Methionine was the signature residue of this site on CopC, a methionine-rich copper-binding protein from Sphingomonadaceae. Its flexible, greasy side chain recurred across the strands and loops that faced a 65-residue helical minibinder.

Target sequence: MRSLISALATTTLIVAAPALAHPKLLASTPAANATVKPLAKVELSFSEALVARLSTAQLVMTGMPGMADHPAMPMQGRVAIGPDGKSLVVTFARPLAAGSYRLSYQVVSADTHKVEGAIEFKVR

Starting binder: SDAERAELERKLRKFMARKRREYMRKARRSGSAAAEAKARRDVEIMRNYFSQNPDQFELPLAGQQ

Computed backbone of the complex, before any changes:
């Protein structure tokens, strides 16, 4: 009697609902909407491991001092997965200068869930 | 180096000539003198920005393959 009831209650703890959730952006460097000094790296940390060949990002400059509304200007960067397998790291050959930026990302988790999003930040 | 600087300046002039044509074309579609004046101002701001930030200019050029 007691072991069957205990086994039934234990079975409900196997529901790993967080592992079934879509990958979520947990943090970014720079933080979304932050203003930072010139930098050559943007890092996005996710809740799940990412598939490198299916995960990517694009940076555009959307404004410069004196002109906040120019058409997006692509900034070439290199995309890689960080050492923990859960971060998307975008590096640039030169530090980003003063301006407004948008990083769009498309990531696929190891359990095949896809998430798209973007962060914005400024450099001064 | 002087040679690298001269090369960047040539690339900048070519890039800015293209941007001037793009901005002015869009502004002329509106038919507004104000839009054309803004486009000329924006192009000049962009020229000054990349002249003062030559490392930044290399990032757009690398993506313009």
């Amino acid at each position: 009697m007691r072991s069957l009831i205990s086994a039934l209650a234990t079975t409900t703890l196997i529901v790993a609902a967080p592992a079934l959730a879509h990958p979520k952006l947990l943090a970014s460097t720079p933080a979304a909407n932050a203003t930072v000094k010139p930098l050559a790296k943007v890092e996005l940390s996710f809740s799940e491991a990412l598939v490198a060949r299916l995960s990517t990002a694009q940076l555009v400059m959307t404004g410069m001092p004196g002109m906040a509304d120019h058409p997006a200007m692509p900034m070439q960067g290199r995309v890689a997965i960080g050492p923990d397998g859960k971060s998307l790291v975008v590096t640039f050959a030169r530090p980003l200068a003063a301006g407004s930026y948008r990083l769009s990302y498309q990531v696929v988790s190891a359990d095949t869930h896809k998430v798209e999003g973007a962060i914005e930040f400024k450099v001064r | 180096s002087d040679a690298e600087r001269a090369e960047l300046e040539r690339k900048l002039r070519k890039f800015m000539a293209r941007k001037r044509r793009e901005y002015m074309r869009k502004a002329r579609r509106s038919g507004s003198a104000a839009a054309e004046a803004k486009a000329r101002r924006d192009v000049e701001i962009m020229r000054n920005y990349f002249s003062q930030n030559p490392d930044q200019f290399e990032l757009p050029l690398a993506g313009q393959q």

Nothing here was measured: the structures and all effects on binding came from a structure prediction model and are, presumably, sensible guesses.

At the start, the binder's helix 2 lay against target M61, M64, M67 and M73, while helix 3 met target M75, Q76, R94, A97 and Y101. Each round mutated the running best, the top-scoring binder up to that point.

## Round 1: E58G and P60R

Both mutations fell in helix 3, where E58 only grazed target R94 and P60 rested on target M75. The pair scored above the starting design and became the running best.

G58 had no lasting contact, but R60 reached target M73 as well as M75. Binder F50 also picked up target M61, and binder L59 formed a backbone-to-backbone hydrogen bond with target Q76. Arginine's long hydrocarbon stem may have suited the methionines, or the backbone may have gained useful freedom, but neither mutation was tested alone.

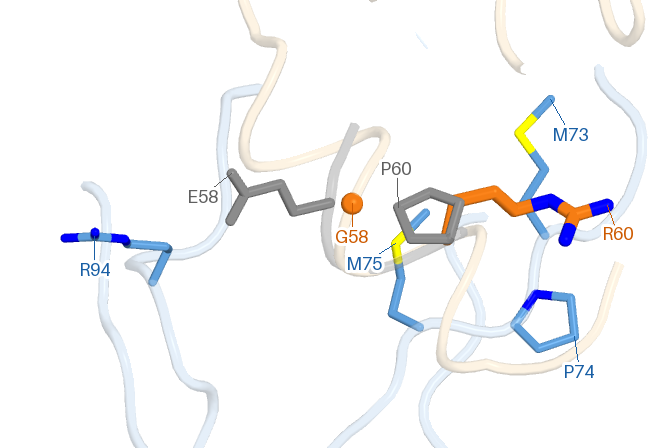
P60R and E58G with target M73, P74, M75 and R94, showing old side chains in gray, new ones in orange and target residues in blue. Dashes in these pictures mark polar contacts in a single prediction; the text follows the consensus of the predictions, so the two can differ.

## Round 2: Y49I

Y49, in helix 2, nestled against target M61, M64 and P65 and hydrogen-bonded to the backbone of target A98. With isoleucine there, the design scored far below the running best and could not be placed reliably on the target. A short, branched side chain probably replaced neither the ring's broad surface nor its hydroxyl.

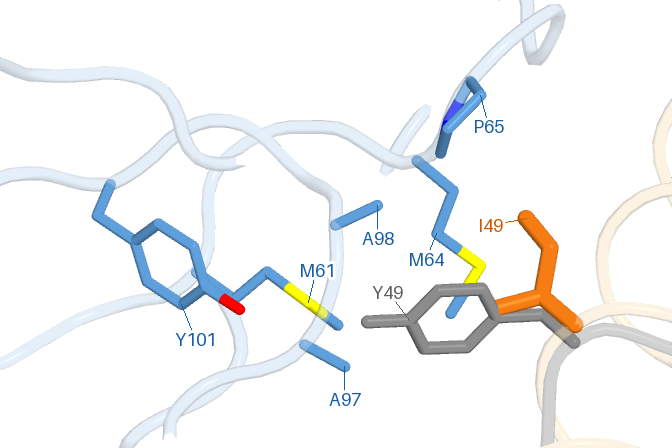
Y49I laid onto the earlier design's pose, with target M61, M64, P65 and A98.

## Round 3: Y23E

In helix 1, Y23 leaned on target P71. Swapping it for glutamate left the score about level, and the mutation was not kept. E23 made no consistent contact, which suggested that the ring's touch on the proline was dispensable.

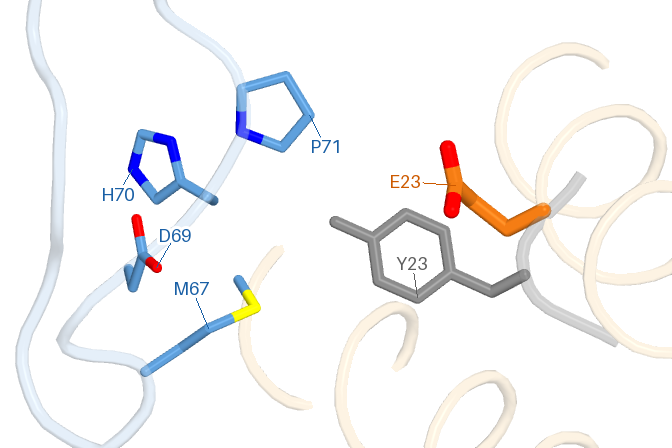
Y23E near target M67, D69, H70 and P71.

## Round 4: Q56Y

Q56 of helix 3 lay against target M75 and A97, with hydrogen bonds to the A97 backbone and to target Y101. The tyrosine variant scored far below the running best. No dependable binding pose emerged. Glutamine's amide can donate and accept hydrogen bonds through separate atoms, and a bulky, rigid phenol likely could not reproduce that geometry.

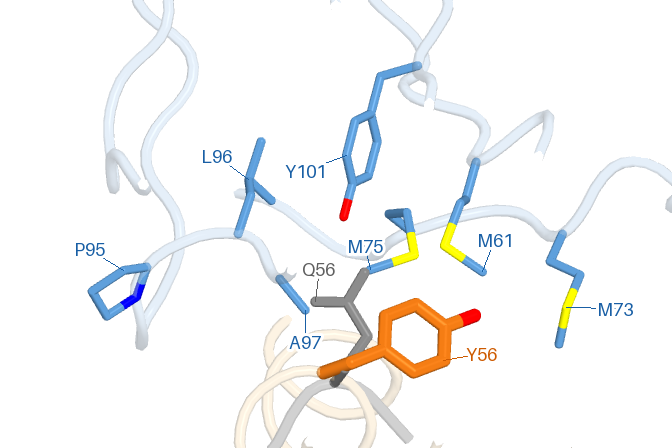
Q56Y among target M61, M73, M75, A97 and Y101.

## Round 5: G63R

G63, near the binder's C-terminus in helix 3, only brushed target P74, M75 and Q76. Arginine scored about the same, so glycine stayed. The new side chain found no steady partner, and apparently neither helped nor got in the way.

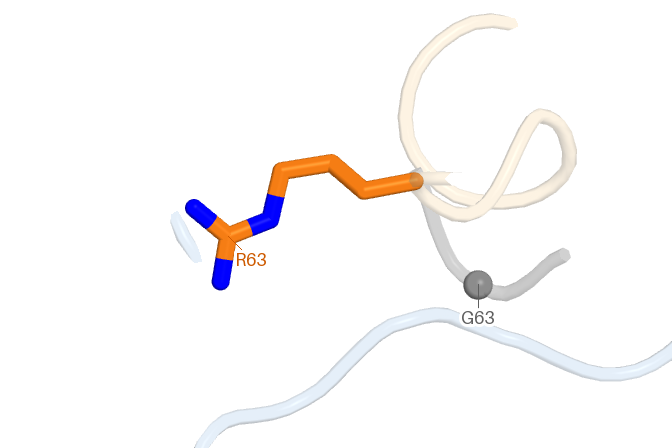
G63R with the old binder laid onto the new pose and no target residue close enough to draw.

## Round 6: Y49F and R60K

This round removed the hydroxyl from Y49, which bonded to the target's A98 backbone while its ring sat on M61, M64 and P65. It also put lysine in place of R60, which covered target M73 and M75. Together they scored far below the running best.

The modelled complex was too uncertain to read contacts from. Losing the hydrogen bond was a plausible cause, though this round could not separate the two mutations.

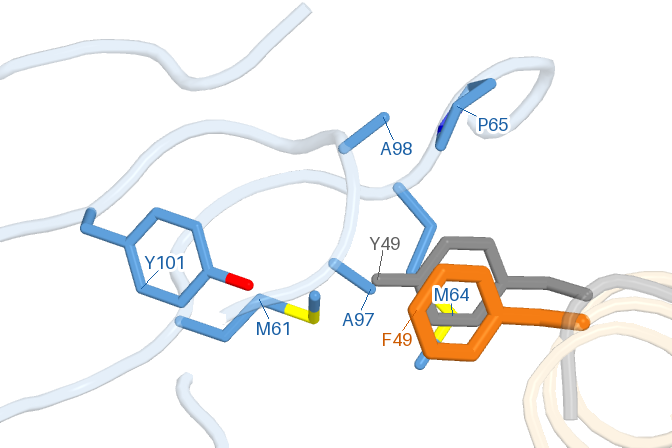
Y49F with target M61, M64, P65, A98 and Y101.

## Round 7: G63Q

Glutamine was next to replace G63, the glycine that skimmed target P74, M75 and Q76. The score hardly moved, and the running best was unchanged. Q63 did settle against target P74 and Q76, so extra contact at this edge seemed to be worth little.

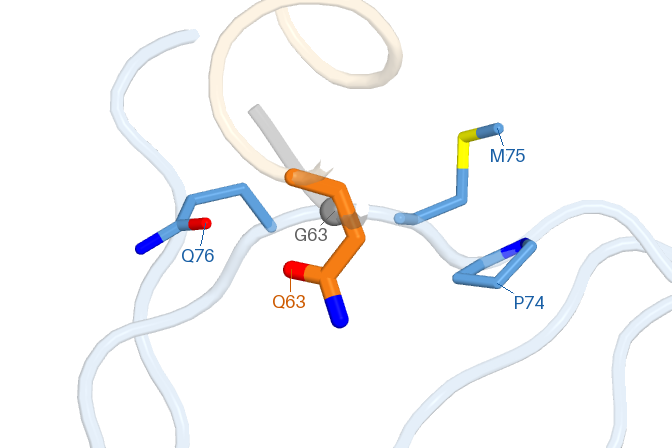
G63Q beside target P74, M75 and Q76.

## Round 8: K38R

K38 sat in helix 2 without any persistent target contact, and arginine preserved its positive charge. The variant scored far below the running best, with no trustworthy placement on the target. The contacts did not explain this.

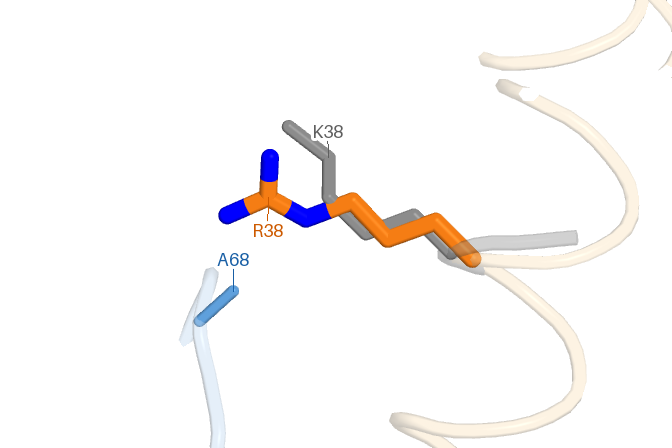
K38R laid onto the earlier design's pose, near target A68.

## Round 9: E22Q

E22, in helix 1, had no regular partner on the target. Turning its carboxylate into a neutral amide scored above the running best, and E22Q was carried forward.

Q22 did not engage the target either. An effect on the binder's own helix or charge balance was possible, but the interface offered no explanation.

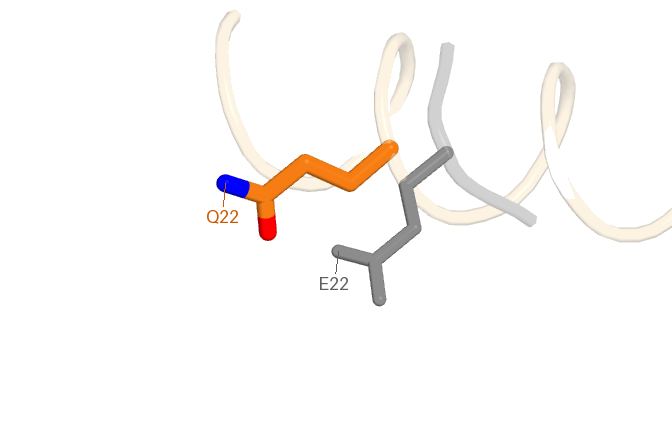
E22Q, with no target residue near enough to be shown.

## Round 10: F50L

The ring of F50, in helix 2, spanned target M61 and M73. Leucine dropped the score far below the running best. L50 held on to M73 but lost M61, which suggested that being hydrophobic was not enough without the ring's reach.

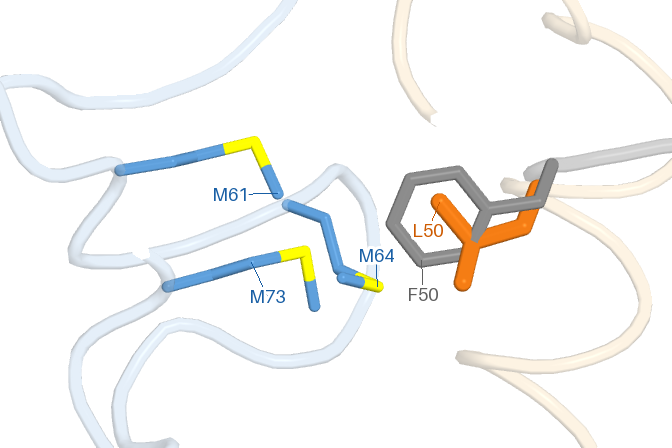
F50L with target M61, M64 and M73.

## Round 11: N53Q

N53, in the loop between helices 2 and 3, touched target A97. Glutamine offered the same amide, one methylene farther out. This design scored far below the running best, and its pose was unresolved. Asparagine often supports turns that glutamine fits less well, so the mutation may have disturbed the link between the two contacting helices.

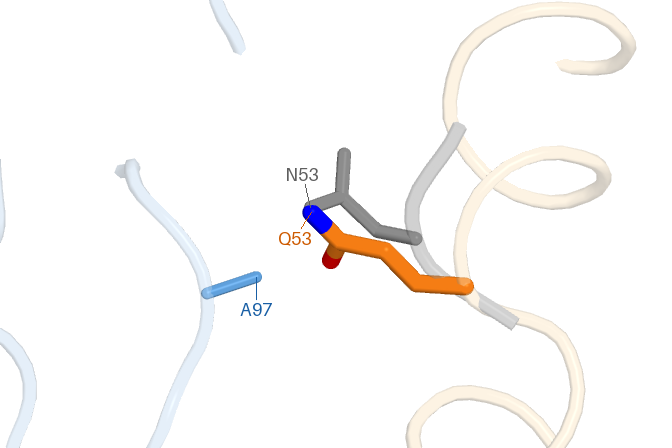
N53Q next to target A97.

## Round 12: Y49F and Q56M

Two hydrogen-bonding side chains became nonpolar at once. Y49 had bonded to the target's A98 backbone, and Q56 to its A97 backbone and Y101. The double mutant scored below the running best.

F49 still lay on target M61, M64 and P65 and added A97, while M56 fitted against target M75, L96, A97 and Y101. Binder L59 gained target M75, and binder F50 lost target M61. The added greasy contact apparently did not repay the missing hydrogen bonds, although the cost could not be assigned to either mutation.

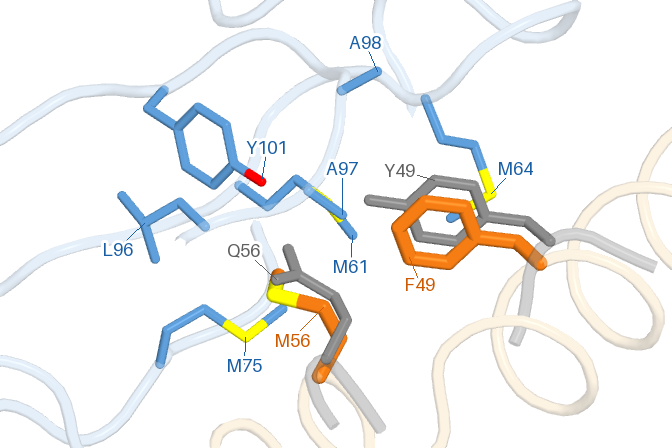
Y49F and Q56M with target M61, M64, M75, L96, A97, A98 and Y101.

## Round 13: Y49I

Isoleucine was tried again, now with E22Q present. Y49 still contacted target M61, M64 and P65 and the A98 backbone. Once more the variant scored far below the running best and lacked a reliable pose. Whatever E22Q contributed, it did not seem to make the tyrosine expendable.

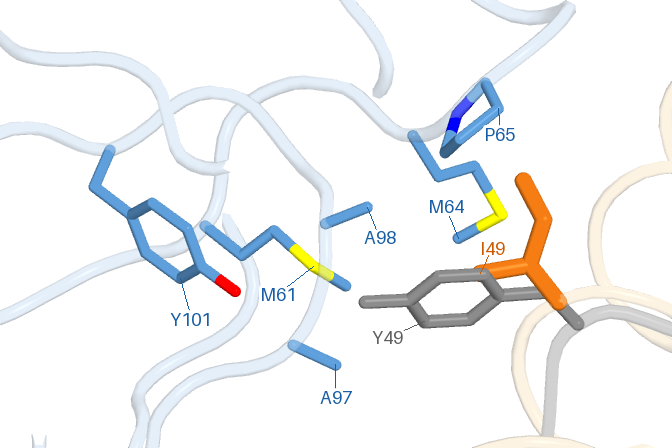
Y49I overlaid on the earlier design's pose, beside target M61, M64, P65 and A98.

## Round 14: Y49M

Methionine offered a longer, unbranched substitute for Y49 in its niche among target M61, M64, P65 and A98. The score fell far below the running best, and no convincing complex was predicted. Matching the target's methionines with another probably could not make up for the ring and its hydrogen bond.

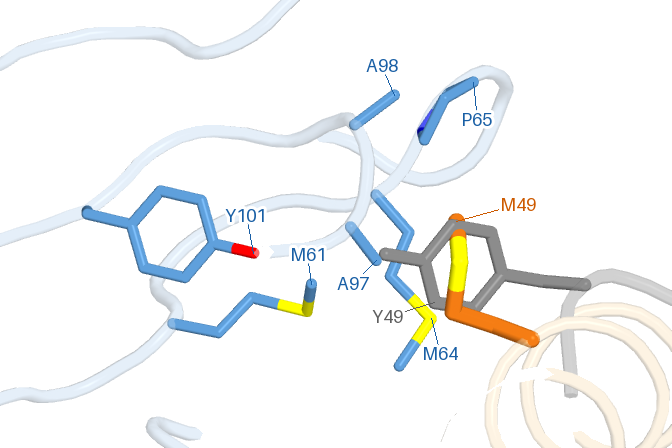
Y49M with target M61, M64, P65 and A98.

## Round 15: R60K

R60, lying across target M73 and M75, was changed to lysine on its own. It scored roughly level with the running best and was not adopted.

K60 touched only target M75, so arginine's guanidinium group appeared unnecessary. This also pointed to Y49F as the likelier problem in round 6, although that earlier design lacked E22Q.

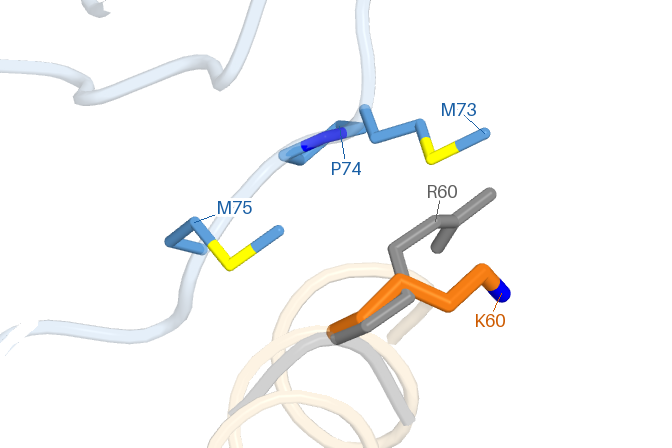
R60K with target M73, P74 and M75.

## Round 16: F50Y

This mutation added a hydroxyl to F50, the ring resting on target M61 and M73. The result scored below the running best.

Y50 contacted target M64 and M73 instead, and other packing loosened: binder I45 lost target G66, binder M46 lost target M73, and binder R60 lost target M75. Target D69 gained a salt bridge with binder K38 but also came near the like charge of binder D42. A polar hydroxyl among methionines may have forced the interface to shift.

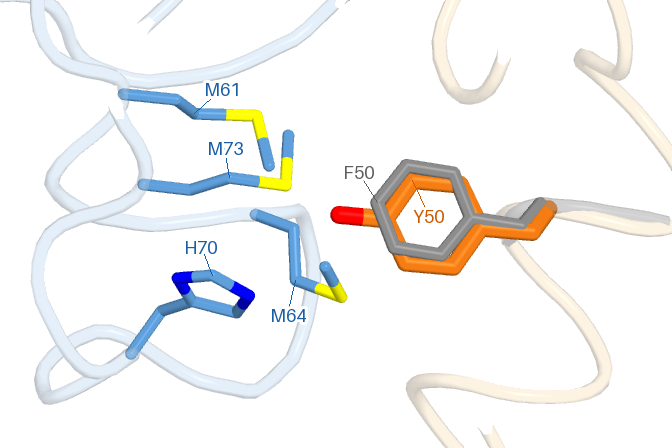
F50Y with target M61, M64, H70 and M73.

## Round 17: R60L

Leucine replaced R60, removing the charge from the side chain that covered target M73 and M75. It scored above the running best and was kept.

L60 retained both methionines and added target P74. Since lysine had changed little, the likely lesson was that this nonpolar patch preferred a compact hydrocarbon to a long, charged chain.

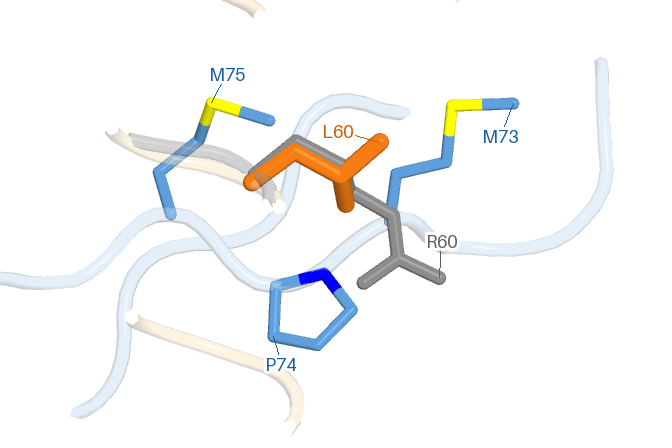
R60L against target M73, P74 and M75.

## The overall best

The round 17 design was the overall best. It carried E22Q, E58G and P60L relative to the start, scored far above that design, and had a confidently predicted interface.

Final binder: SDAERAELERKLRKFMARKRRQYMRKARRSGSAAAEAKARRDVEIMRNYFSQNPDQFGLLLAGQQ

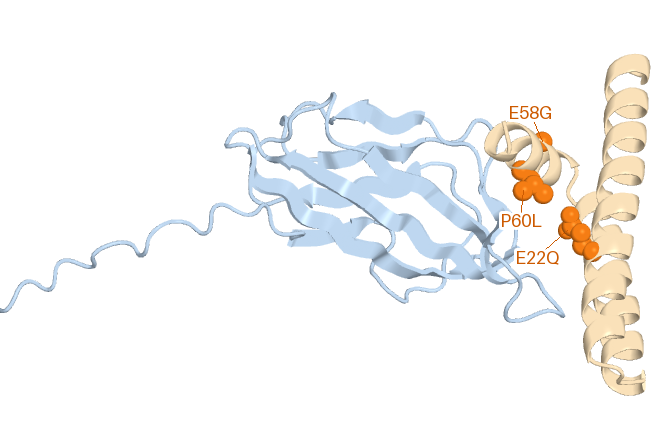
The final complex, with the target in pale blue, the binder in pale orange and the mutated positions E22Q, E58G and P60L as orange spheres.

The predictions favored a binder that covered the target's methionines with nonpolar side chains and anchored that cover with hydrogen bonds. On helix 2, this meant tyrosine at 49, for target M61, M64, P65 and the A98 backbone, and phenylalanine at 50, for target M61, M64 and M73. Binder D42, I45 and M46 extended the cover to target M67 but were never varied.

Beyond that helix, the predictions favored asparagine at 53 in the loop, glutamine at 56 to bond with the target's A97 backbone and Y101, and leucine at 60 over target M73, P74 and M75. Binder D55 added a salt bridge to target R94, and binder L59 a backbone hydrogen bond to target Q76, though neither position was tested. Away from the interface, glutamine was preferred to glutamate at 22 and lysine to arginine at 38, for unclear reasons, while the mutations at 23 and 63 made little difference.

For predicted binding, the things to avoid were giving up the tyrosine at 49, shrinking or hydroxylating the side chain at 50, lengthening the one at 53, putting a bulky ring at 56, and trading the hydrogen bonds at 49 and 56 for more hydrophobic contact.